# Minibinder changes against a serine protease gd N-terminal domain

Target sequence: MDNNTKQPFGYVKLQGLRAYQAITLQIDMRIAAIVRKNNVGSISLYKSTSQTVRDIKKNKPAWYRVNFPYKNILPSVVAIRVNGRTICAGRRASNTESSISLQHTIYPSV

Starting binder sequence: NFFFNKDANIFYGIGTGNPSEKEKEEILKELEEFSELLEEIYKKTGGKYFLKYIEPLIPDFKDKEKRKEVIKRLKEIIKKLN

Co-folded model of the target and the binder:
């Protein structure tokens, strides 16, 4: 874990979420670089799961942080889906690009 | 590498890979202000021309030291749209 390394990351703000079911965010991306399976990036929440669920119940947004595999070659969004529903879509990866799919699930209640 | 609509904002930033709780709070405060300004521009332009107005600023979104200037520029854009 490298607290002092400056690196790019993405921010995702989701609005209109419902807290009575699991919330799965899927981000599909393309990148002009070879990507190893052990270094594809990650999605995390900015606040705790509990605080994020409380925010959602109050009609406040959920904020996510997206870490990327490389510092100098940034991926582009192909699709963002929440529980299977496509929120946005862009150009798919060409034959010279790699595809990345990241996923994060909130389990708001047990 | 930037997307914005009524359901989601996506933009790049530069920062630490593992921010402290205080750093997270400061980052979220900046993100909230930033997002609100972008939402206002999105509404005023009807979404269709949104990227035209903000695209020149996108490279600076990731630069922590330029964030105050980016916010100032966003406010100027909003003023011109009025």
């Amino acid at each position: 874990m490298d607290n002092n390394t400056k690196q790019p990351f993405g921010y995702v703000k989701l609005q209109g979420l419902r807290a009575y079911q699991a919330i799965t965010l899927q981000i599909d991306m393309r990148i002009a670089a070879i990507v190893r399976k052990n270094n594809v990036g990650s999605i995390s929440l900015y606040k705790s799961t509990s605080q994020t669920v409380r925010d959602i119940k109050k009609n406040k947004p959920a904020w996510y942080r997206v870490n990327f595999p490389y510092k100098n070659i940034l991926p582009s969004v192909v699709a963002i889906r929440v529980n299977g529903r496509t929120i946005c879509a862009g150009r798919r990866a060409s034959n010279t690009e790699s595809s990345i799919s990241l996923q994060h699930t909130i389990y708001p209640s047990v | 590498n930037f997307f914005f609509n009524k359901d989601a904002n996506i933009f790049y930033g530069i920062g630490t890979g593992n921010p402290s709780e205080k750093e997270k709070e400061e980052i979220l405060k900046e993100l909230e202000e930033f997002s609100e300004l972008l939402e206002e521009i999105y509404k005023k332009t009807g979404g269709k021309y949104f990227l035209k107005y903000i695209e020149p600023l996108i490279p600076d979104f990731k630069d922590k030291e330029k964030r105050k200037e980016v916010i100032k520029r966003l406010k100027e854009i909003i003023k011109k749209l009025n």

The target is a serine protease gd N-terminal domain-containing protein from the gambiae species complex. The 82-residue minibinder pairs its second strand with target Gln7 to Lys13, backbone to backbone. Its first helix lies over target Tyr11, Tyr46 and Trp63, and its first strand runs past target Ile87 and Cys88.

All structures and effects on binding here are computed predictions, not measurements. Each mutant is made from and compared with the baseline, the best design so far, which is initially the starting binder.

## 1. Positions 31 and 39

With isoleucine in place of Leu31 and alanine in place of Glu39, the binder plausibly binds worse in the prediction. In the baseline, binder Leu31 rests on target Tyr11 and Trp63, while binder Glu39 forms a salt bridge with target Lys13 and a hydrogen bond with target Gln15. The mutant has no reliable docked position. Isoleucine branches closer to the backbone and alanine cannot make the polar contacts, so either could be responsible.

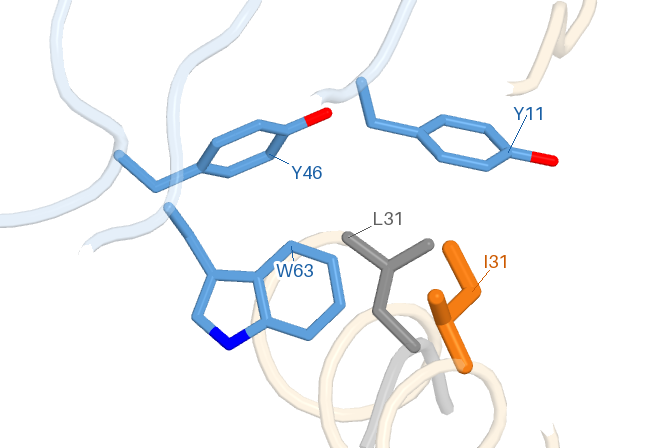
Isoleucine in place of binder Leu31 near target Tyr11, Tyr46 and Trp63, with the old side chain gray, the new one orange and target residues blue. These views use one predicted model apiece and draw its polar contacts as dashes; a bond that most other predictions lack is treated as absent in the text.

## 2. Positions 10 and 28

Once lysine stands in place of Ile10 and serine in place of Leu28, the predicted interaction is undermined. Binder Ile10 originally touches target Val12 and Ile80, and binder Leu28 touches target Lys47 and Trp63. The mutant cannot be placed with confidence. A charge on a hydrophobic patch and the loss of leucine's bulk are both plausible costs.

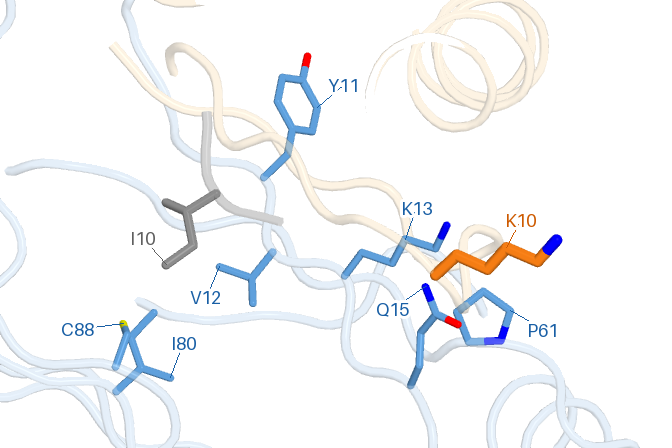
Lysine in place of binder Ile10, overlaid on the earlier pose, near target Val12, Ile80 and Cys88.

## 3. Position 31

The model says arginine in place of Leu31 weakens the interface. Leucine's packing against target Tyr11 and Trp63 gives way to an uncertain binding arrangement. A long, charged side chain probably suits the space beside these rings less well than a compact hydrocarbon.

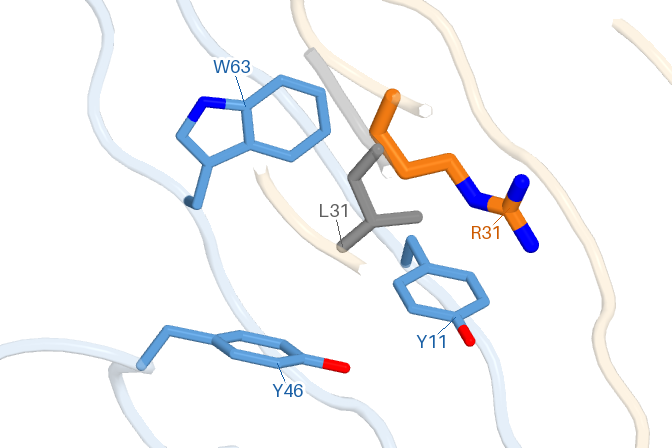
Arginine in place of binder Leu31, with target Tyr11, Tyr46 and Trp63.

## 4. Position 31

With tryptophan in place of Leu31, predicted binding appears diminished. Again, no dependable pose emerges. Tryptophan is hydrophobic, but its rigid double ring may not fit where leucine meets target Tyr11 and Trp63, which suggests that shape matters here too.

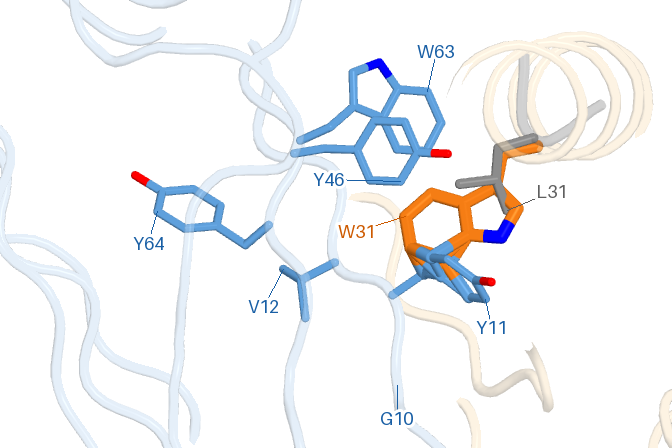
Tryptophan in place of binder Leu31, near target Tyr11, Tyr46 and Trp63.

## 5. Position 15

The mutant with serine in place of Gly15 has about the same predicted affinity as the baseline. This binder strand position keeps its backbone hydrogen bond with target Gln7, and serine adds a contact with target Phe9. There seems to be room for a small side chain but little reward for it, so glycine stays.

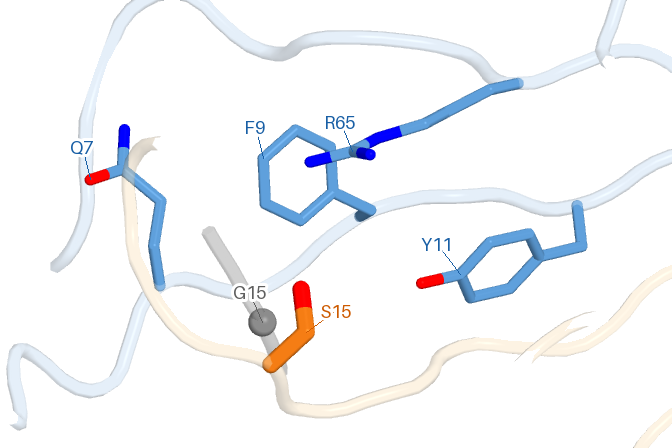
Serine in place of binder Gly15, with target Gln7, Phe9, Tyr11 and Arg65.

## 6. Position 28

The binder with arginine in place of Leu28 is predicted to underperform the baseline. Leucine lies against target Trp63 and Lys47, whereas the mutant finds no convincing placement. Arginine probably gives up a snug nonpolar fit while bringing a positive charge close to the target's lysine.

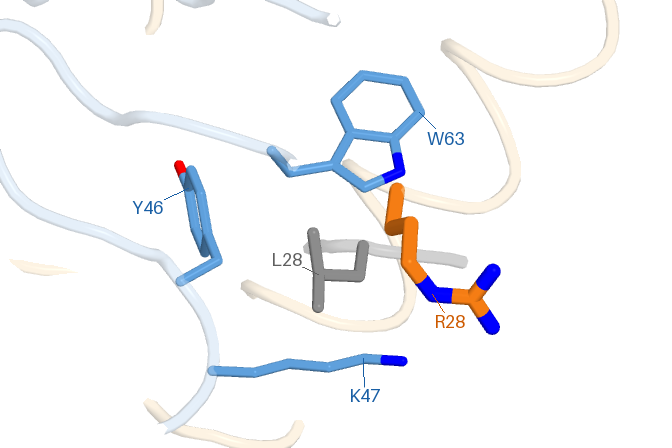
Arginine in place of binder Leu28, with target Tyr46, Lys47 and Trp63.

## 7. Position 67

With methionine in place of Arg67, the binder is predicted to bind far better. Neither residue, in the binder's third helix, makes a lasting contact with the target. The gains lie elsewhere: binder Thr16 touches target Asn4, binder Lys24 makes a backbone hydrogen bond with target Tyr46, and binder Asp60 forms a salt bridge with target Lys6.

The effect is presumably indirect, perhaps through how the binder's helices and loops settle, but the contacts do not reveal the cause. This mutant becomes the baseline.

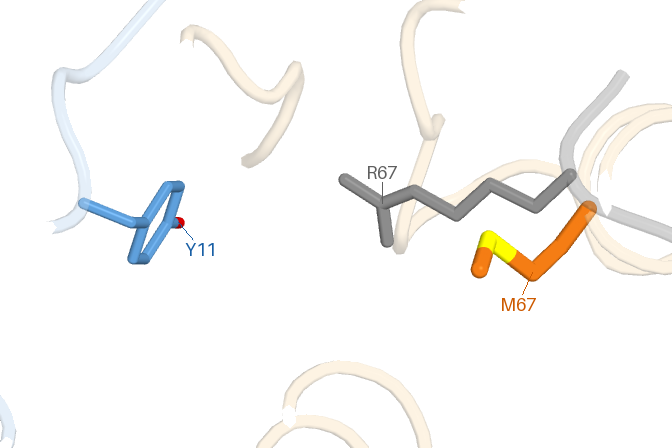
Methionine in place of binder Arg67, with target Tyr11.

## 8. Position 32

Once asparagine stands in place of Glu32, the predicted interaction is roughly preserved. The binder's glutamate only grazes target Trp63, while asparagine forms a hydrogen bond to it. The bond brings no clear gain, perhaps because water serves these polar groups about as well. The baseline keeps Glu32.

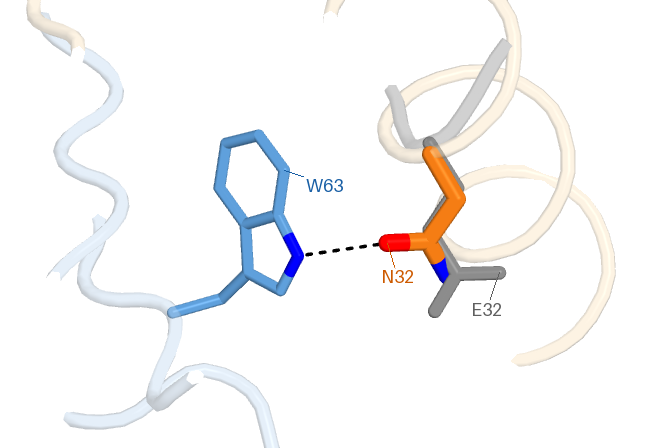
Asparagine in place of binder Glu32, beside target Trp63.

## 9. Positions 15 and 35

The model says leucine in place of Gly15, together with tyrosine in place of Ser35, greatly weakens the interface. In the baseline, binder Gly15 pairs with the backbone of target Gln7, and binder Ser35 hydrogen-bonds to target Lys13 and touches target Trp63. The mutant has no trustworthy pose. Both changes put bulk where a small residue sits close to the target, so crowding is likely. Position 15 accepts serine, but leucine may exceed the room available.

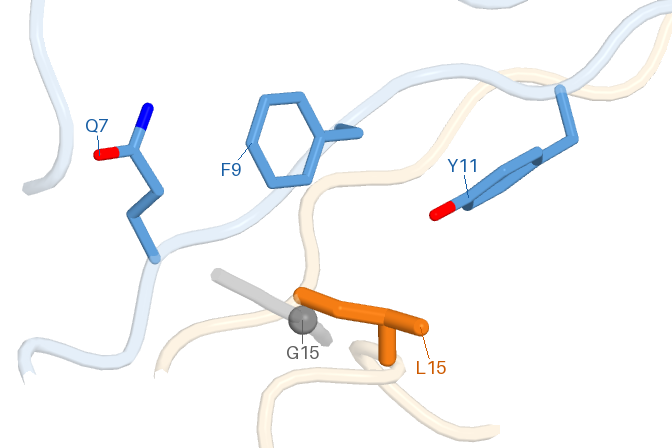
Leucine in place of binder Gly15, overlaid on the earlier pose, with target Gln7, Phe9 and Tyr11.

## 10. Positions 10 and 17

With tryptophan in place of Ile10 and tyrosine in place of Gly17, predicted binding appears enhanced. Binder Trp10 keeps isoleucine's contacts with target Val12, Val77 and Ile80, and also reaches target Gly10, Val66 and Phe68. In the loop after the strand, binder Tyr17 retains the backbone hydrogen bond to target Arg65 and adds packing on target Phe9 and Asn67.

Elsewhere, binder Asn1 gains contact with target Ser76 and binder Asp7 bridges to target Arg85, while binder Lys62 leaves target Lys6. Both rings plausibly cover surface that the smaller residues leave open, though this mutant cannot divide the credit. It becomes the baseline, with Met67 carried along.

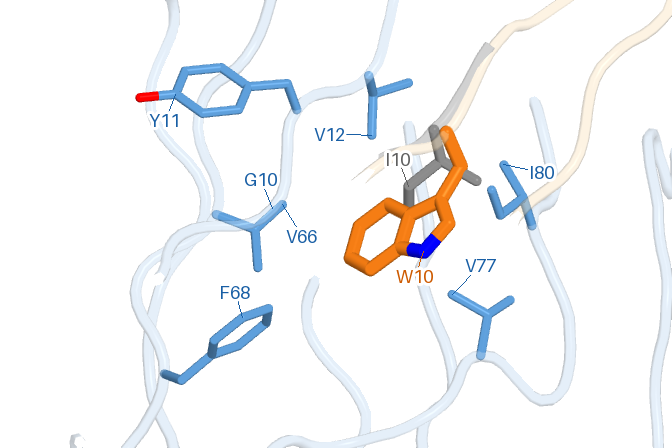
Tryptophan in place of binder Ile10, among target Val12, Val66, Phe68, Val77 and Ile80.

## 11. Positions 28 and 60

Predicted affinity is lower with methionine in place of Leu28 and asparagine in place of Asp60. Binder Met28 keeps leucine's contacts with target Tyr46 and Trp63 and adds target Lys47. Binder Asn60, being neutral, loses the salt bridge to target Lys6 and hardly reaches it. The missing charge is a reasonable explanation, although methionine's greater flexibility could also cost something.

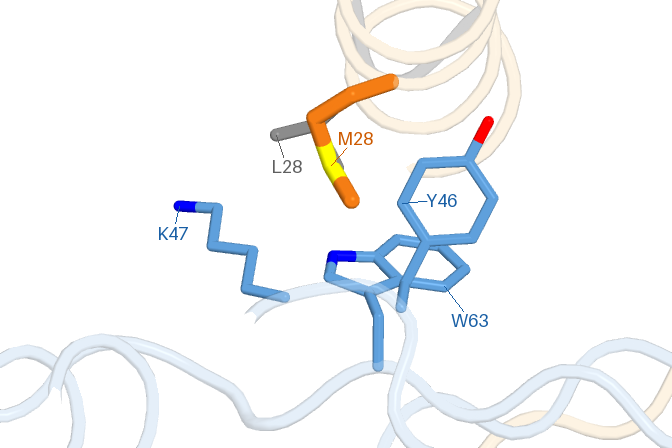
Methionine in place of binder Leu28, with target Tyr46, Lys47 and Trp63.

## 12. Positions 28 and 60

The binder with isoleucine in place of Leu28 and glutamate in place of Asp60 is predicted to fall far below the baseline. Binder Ile28 still meets target Tyr46 and Trp63. Binder Glu60 keeps the negative charge yet no longer holds target Lys6, and neighboring binder Phe61 loses target Tyr11. This loop may need aspartate's shorter reach, though isoleucine's different branching may share the blame.

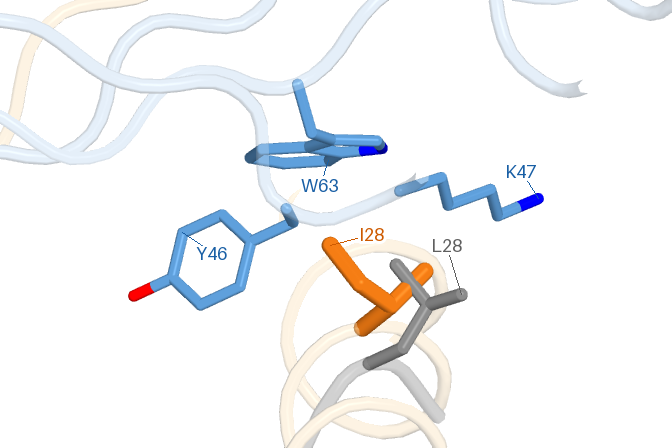
Isoleucine in place of binder Leu28, with target Tyr46, Lys47 and Trp63.

## 13. Position 63

With leucine in place of Asp63, the binder is expected to bind far worse. This binder loop aspartate makes another salt bridge with target Lys6, and leucine makes no lasting target contact. Binder Ile14 also loses target Lys6, binder Tyr17 loses target Phe9, and binder Asp7 loses its bridge to target Arg85. The acid probably helps hold the target's lysine in position, with effects that spread along the interface.

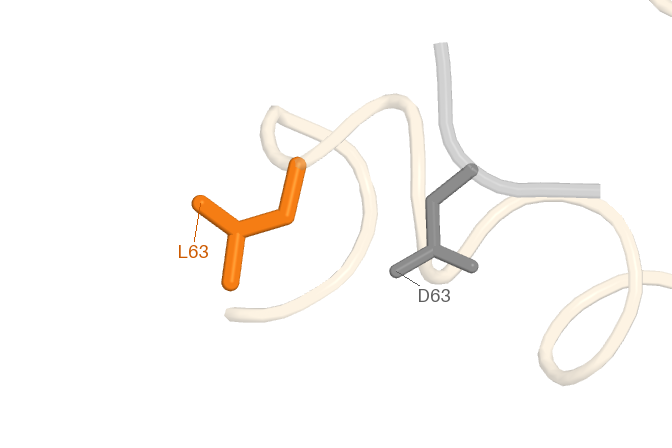
Leucine in place of binder Asp63, with the old binder overlaid on the new pose and no target residue near enough to draw.

## 14. Positions 13 and 27

Once aspartate stands in place of Gly13 and phenylalanine in place of Ile27, the predicted interaction is severely undermined. Binder Asp13 keeps the backbone bond with target Phe9, and binder Phe27 keeps contact with target Tyr46. Both now also press on target Tyr11. Meanwhile, binder Tyr12, Tyr17 and Leu31 lose target Leu74, Phe9 and Tyr46, respectively. The added bulk or a partly buried charge may disturb the surrounding fit.

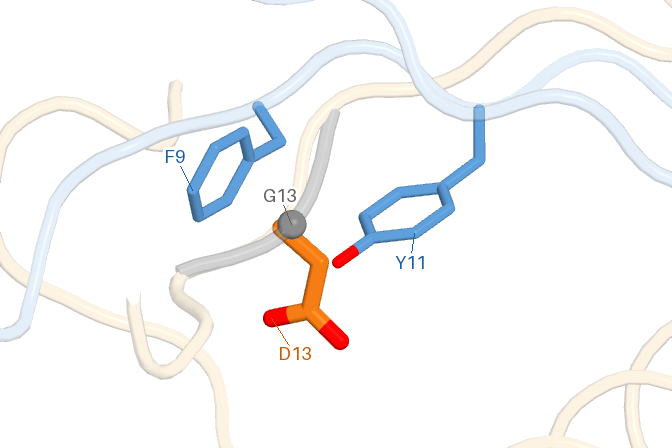
Aspartate in place of binder Gly13, with target Phe9 and Tyr11.

## 15. Position 28

The model says valine in place of Leu28 greatly weakens the interface. Valine still touches target Tyr46 but no longer reaches target Trp63, and binder Lys24 loses its backbone hydrogen bond with target Tyr46. Valine is one carbon smaller and less suited to a helix, and it seems unable to span both target rings.

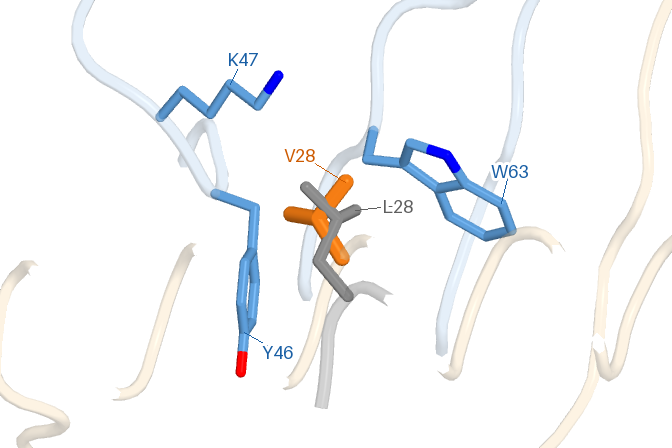
Valine in place of binder Leu28, with target Tyr46, Lys47 and Trp63.

## 16. Position 31

With glutamine in place of Leu31, predicted binding appears sharply diminished. In this baseline, leucine touches target Tyr11, Tyr46 and Trp63, whereas the mutant cannot be docked reliably. Glutamine is similar in size, so the likely problem is a polar amide shielded from water among aromatic rings.

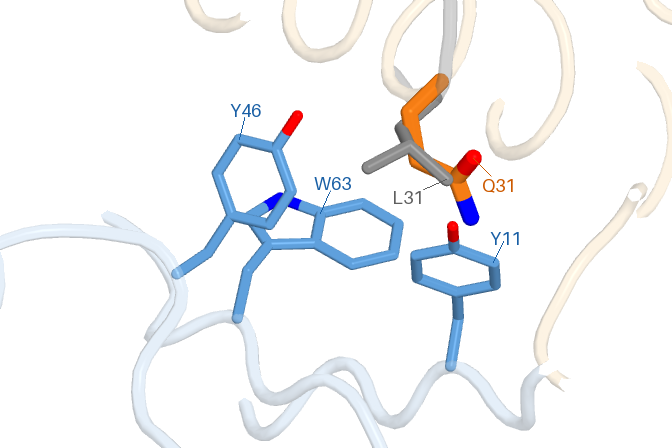
Glutamine in place of binder Leu31, overlaid on the earlier pose, with target Tyr11, Tyr46 and Trp63.

## 17. Positions 31 and 60

Predicted affinity is far lower with methionine in place of Leu31 and glutamine in place of Asp60. Binder Met31 preserves leucine's contacts with target Tyr11, Tyr46 and Trp63. Binder Gln60 lets go of target Lys6, and binder Phe61 loses target Tyr11, as happens in the Glu60 mutant. That points toward the loop change, although it does not establish that methionine is harmless.

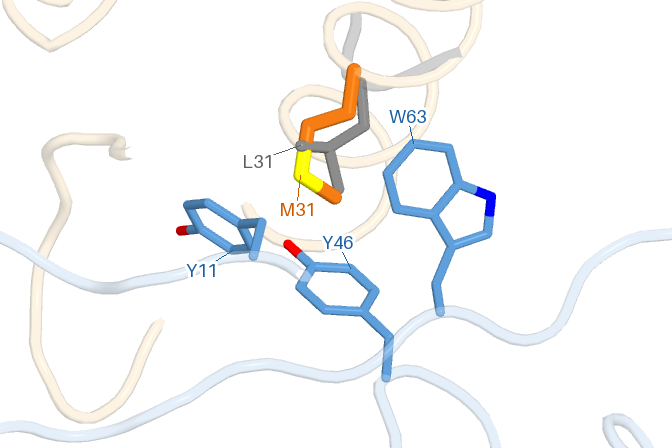
Methionine in place of binder Leu31, with target Tyr11, Tyr46 and Trp63.

## 18. Positions 9 and 12

The binder with tyrosine in place of Asn9 and tryptophan in place of Tyr12 is predicted to underperform the baseline by a wide margin. Binder Tyr9 keeps its backbone bond and packing with target Lys13 and adds target Trp63. Binder Trp12 keeps target Phe68 and gains target Gly10, but loses target Leu74 and the hydrogen bond to the backbone of target Pro75. Binder Asp60 and Phe61 also lose target Lys6 and Tyr11, respectively. The missing tyrosine hydroxyl may matter, though neither change is tested alone.

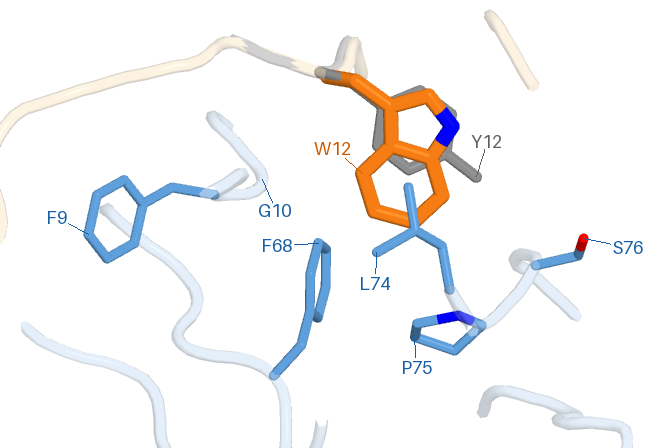
Tryptophan in place of binder Tyr12, near target Gly10, Phe68, Leu74 and Pro75.

## 19. Position 17

With asparagine in place of Tyr17, the binder is predicted to bind far worse. The backbone hydrogen bond to target Arg65 survives, but packing on target Phe9 and Asn67 disappears. Binder Leu31 also loses target Tyr46, and binder Asp60 loses target Lys6. This single change suggests that the ring itself supports the interface, without settling how much binder Trp10 contributes.

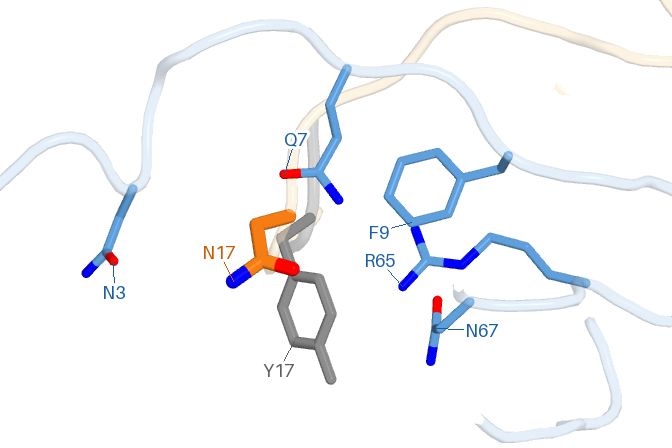
Asparagine in place of binder Tyr17, near target Phe9, Arg65 and Asn67.

## The resulting design

The best design is mutant 10, with tryptophan in place of Ile10, tyrosine in place of Gly17 and methionine in place of Arg67. It is predicted to bind far better than the starting binder, and its interface is modelled with confidence.

Final binder sequence: NFFFNKDANWFYGIGTYNPSEKEKEEILKELEEFSELLEEIYKKTGGKYFLKYIEPLIPDFKDKEKMKEVIKRLKEIIKKLN

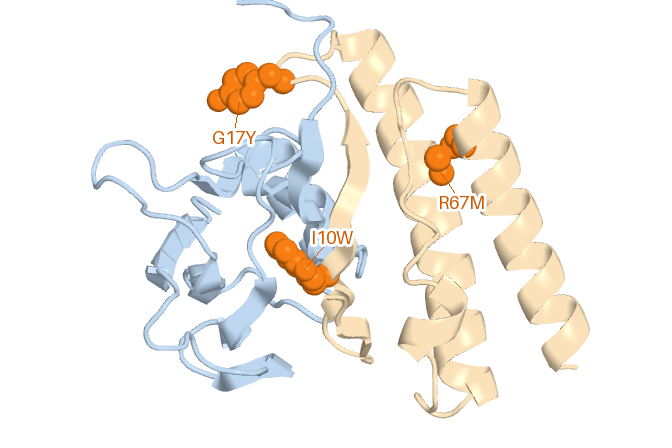
The whole final complex, with the target pale blue, the binder pale orange and the side chains that differ from the start as orange spheres.

## What this target wants from a binder

The predictions favor a strand paired with target Gln7 to Lys13, carrying aromatic side chains along and just beyond it. Binder Trp10 covers the hydrophobic patch around target Val12, Phe68 and Ile80, binder Tyr12 bonds to the backbone of target Pro75, and binder Tyr17 rests on target Phe9 and Asn67. Small residues look safest at binder positions 13, 15 and 35, although bulkier ones are tried only in paired changes.

Against target Tyr11, Tyr46 and Trp63, the predictions favor leucine at binder positions 28 and 31. Arginine fares worse at both, as do valine at 28 and tryptophan or glutamine at 31. Nearby, binder position 32 accepts either glutamate or asparagine.

Around target Lys6, the favored arrangement is aspartate at binder positions 60 and 63. Leucine at 63 is costly, and every mutant that neutralizes or lengthens residue 60 does worse, though always alongside another change. Methionine is favored over arginine at binder position 67 despite making no lasting contact with the target.

Overall, the predictions argue against placing charge on the hydrophobic patches, crowding the paired strand, or giving up the salt bridges to target Lys6 for extra contacts elsewhere.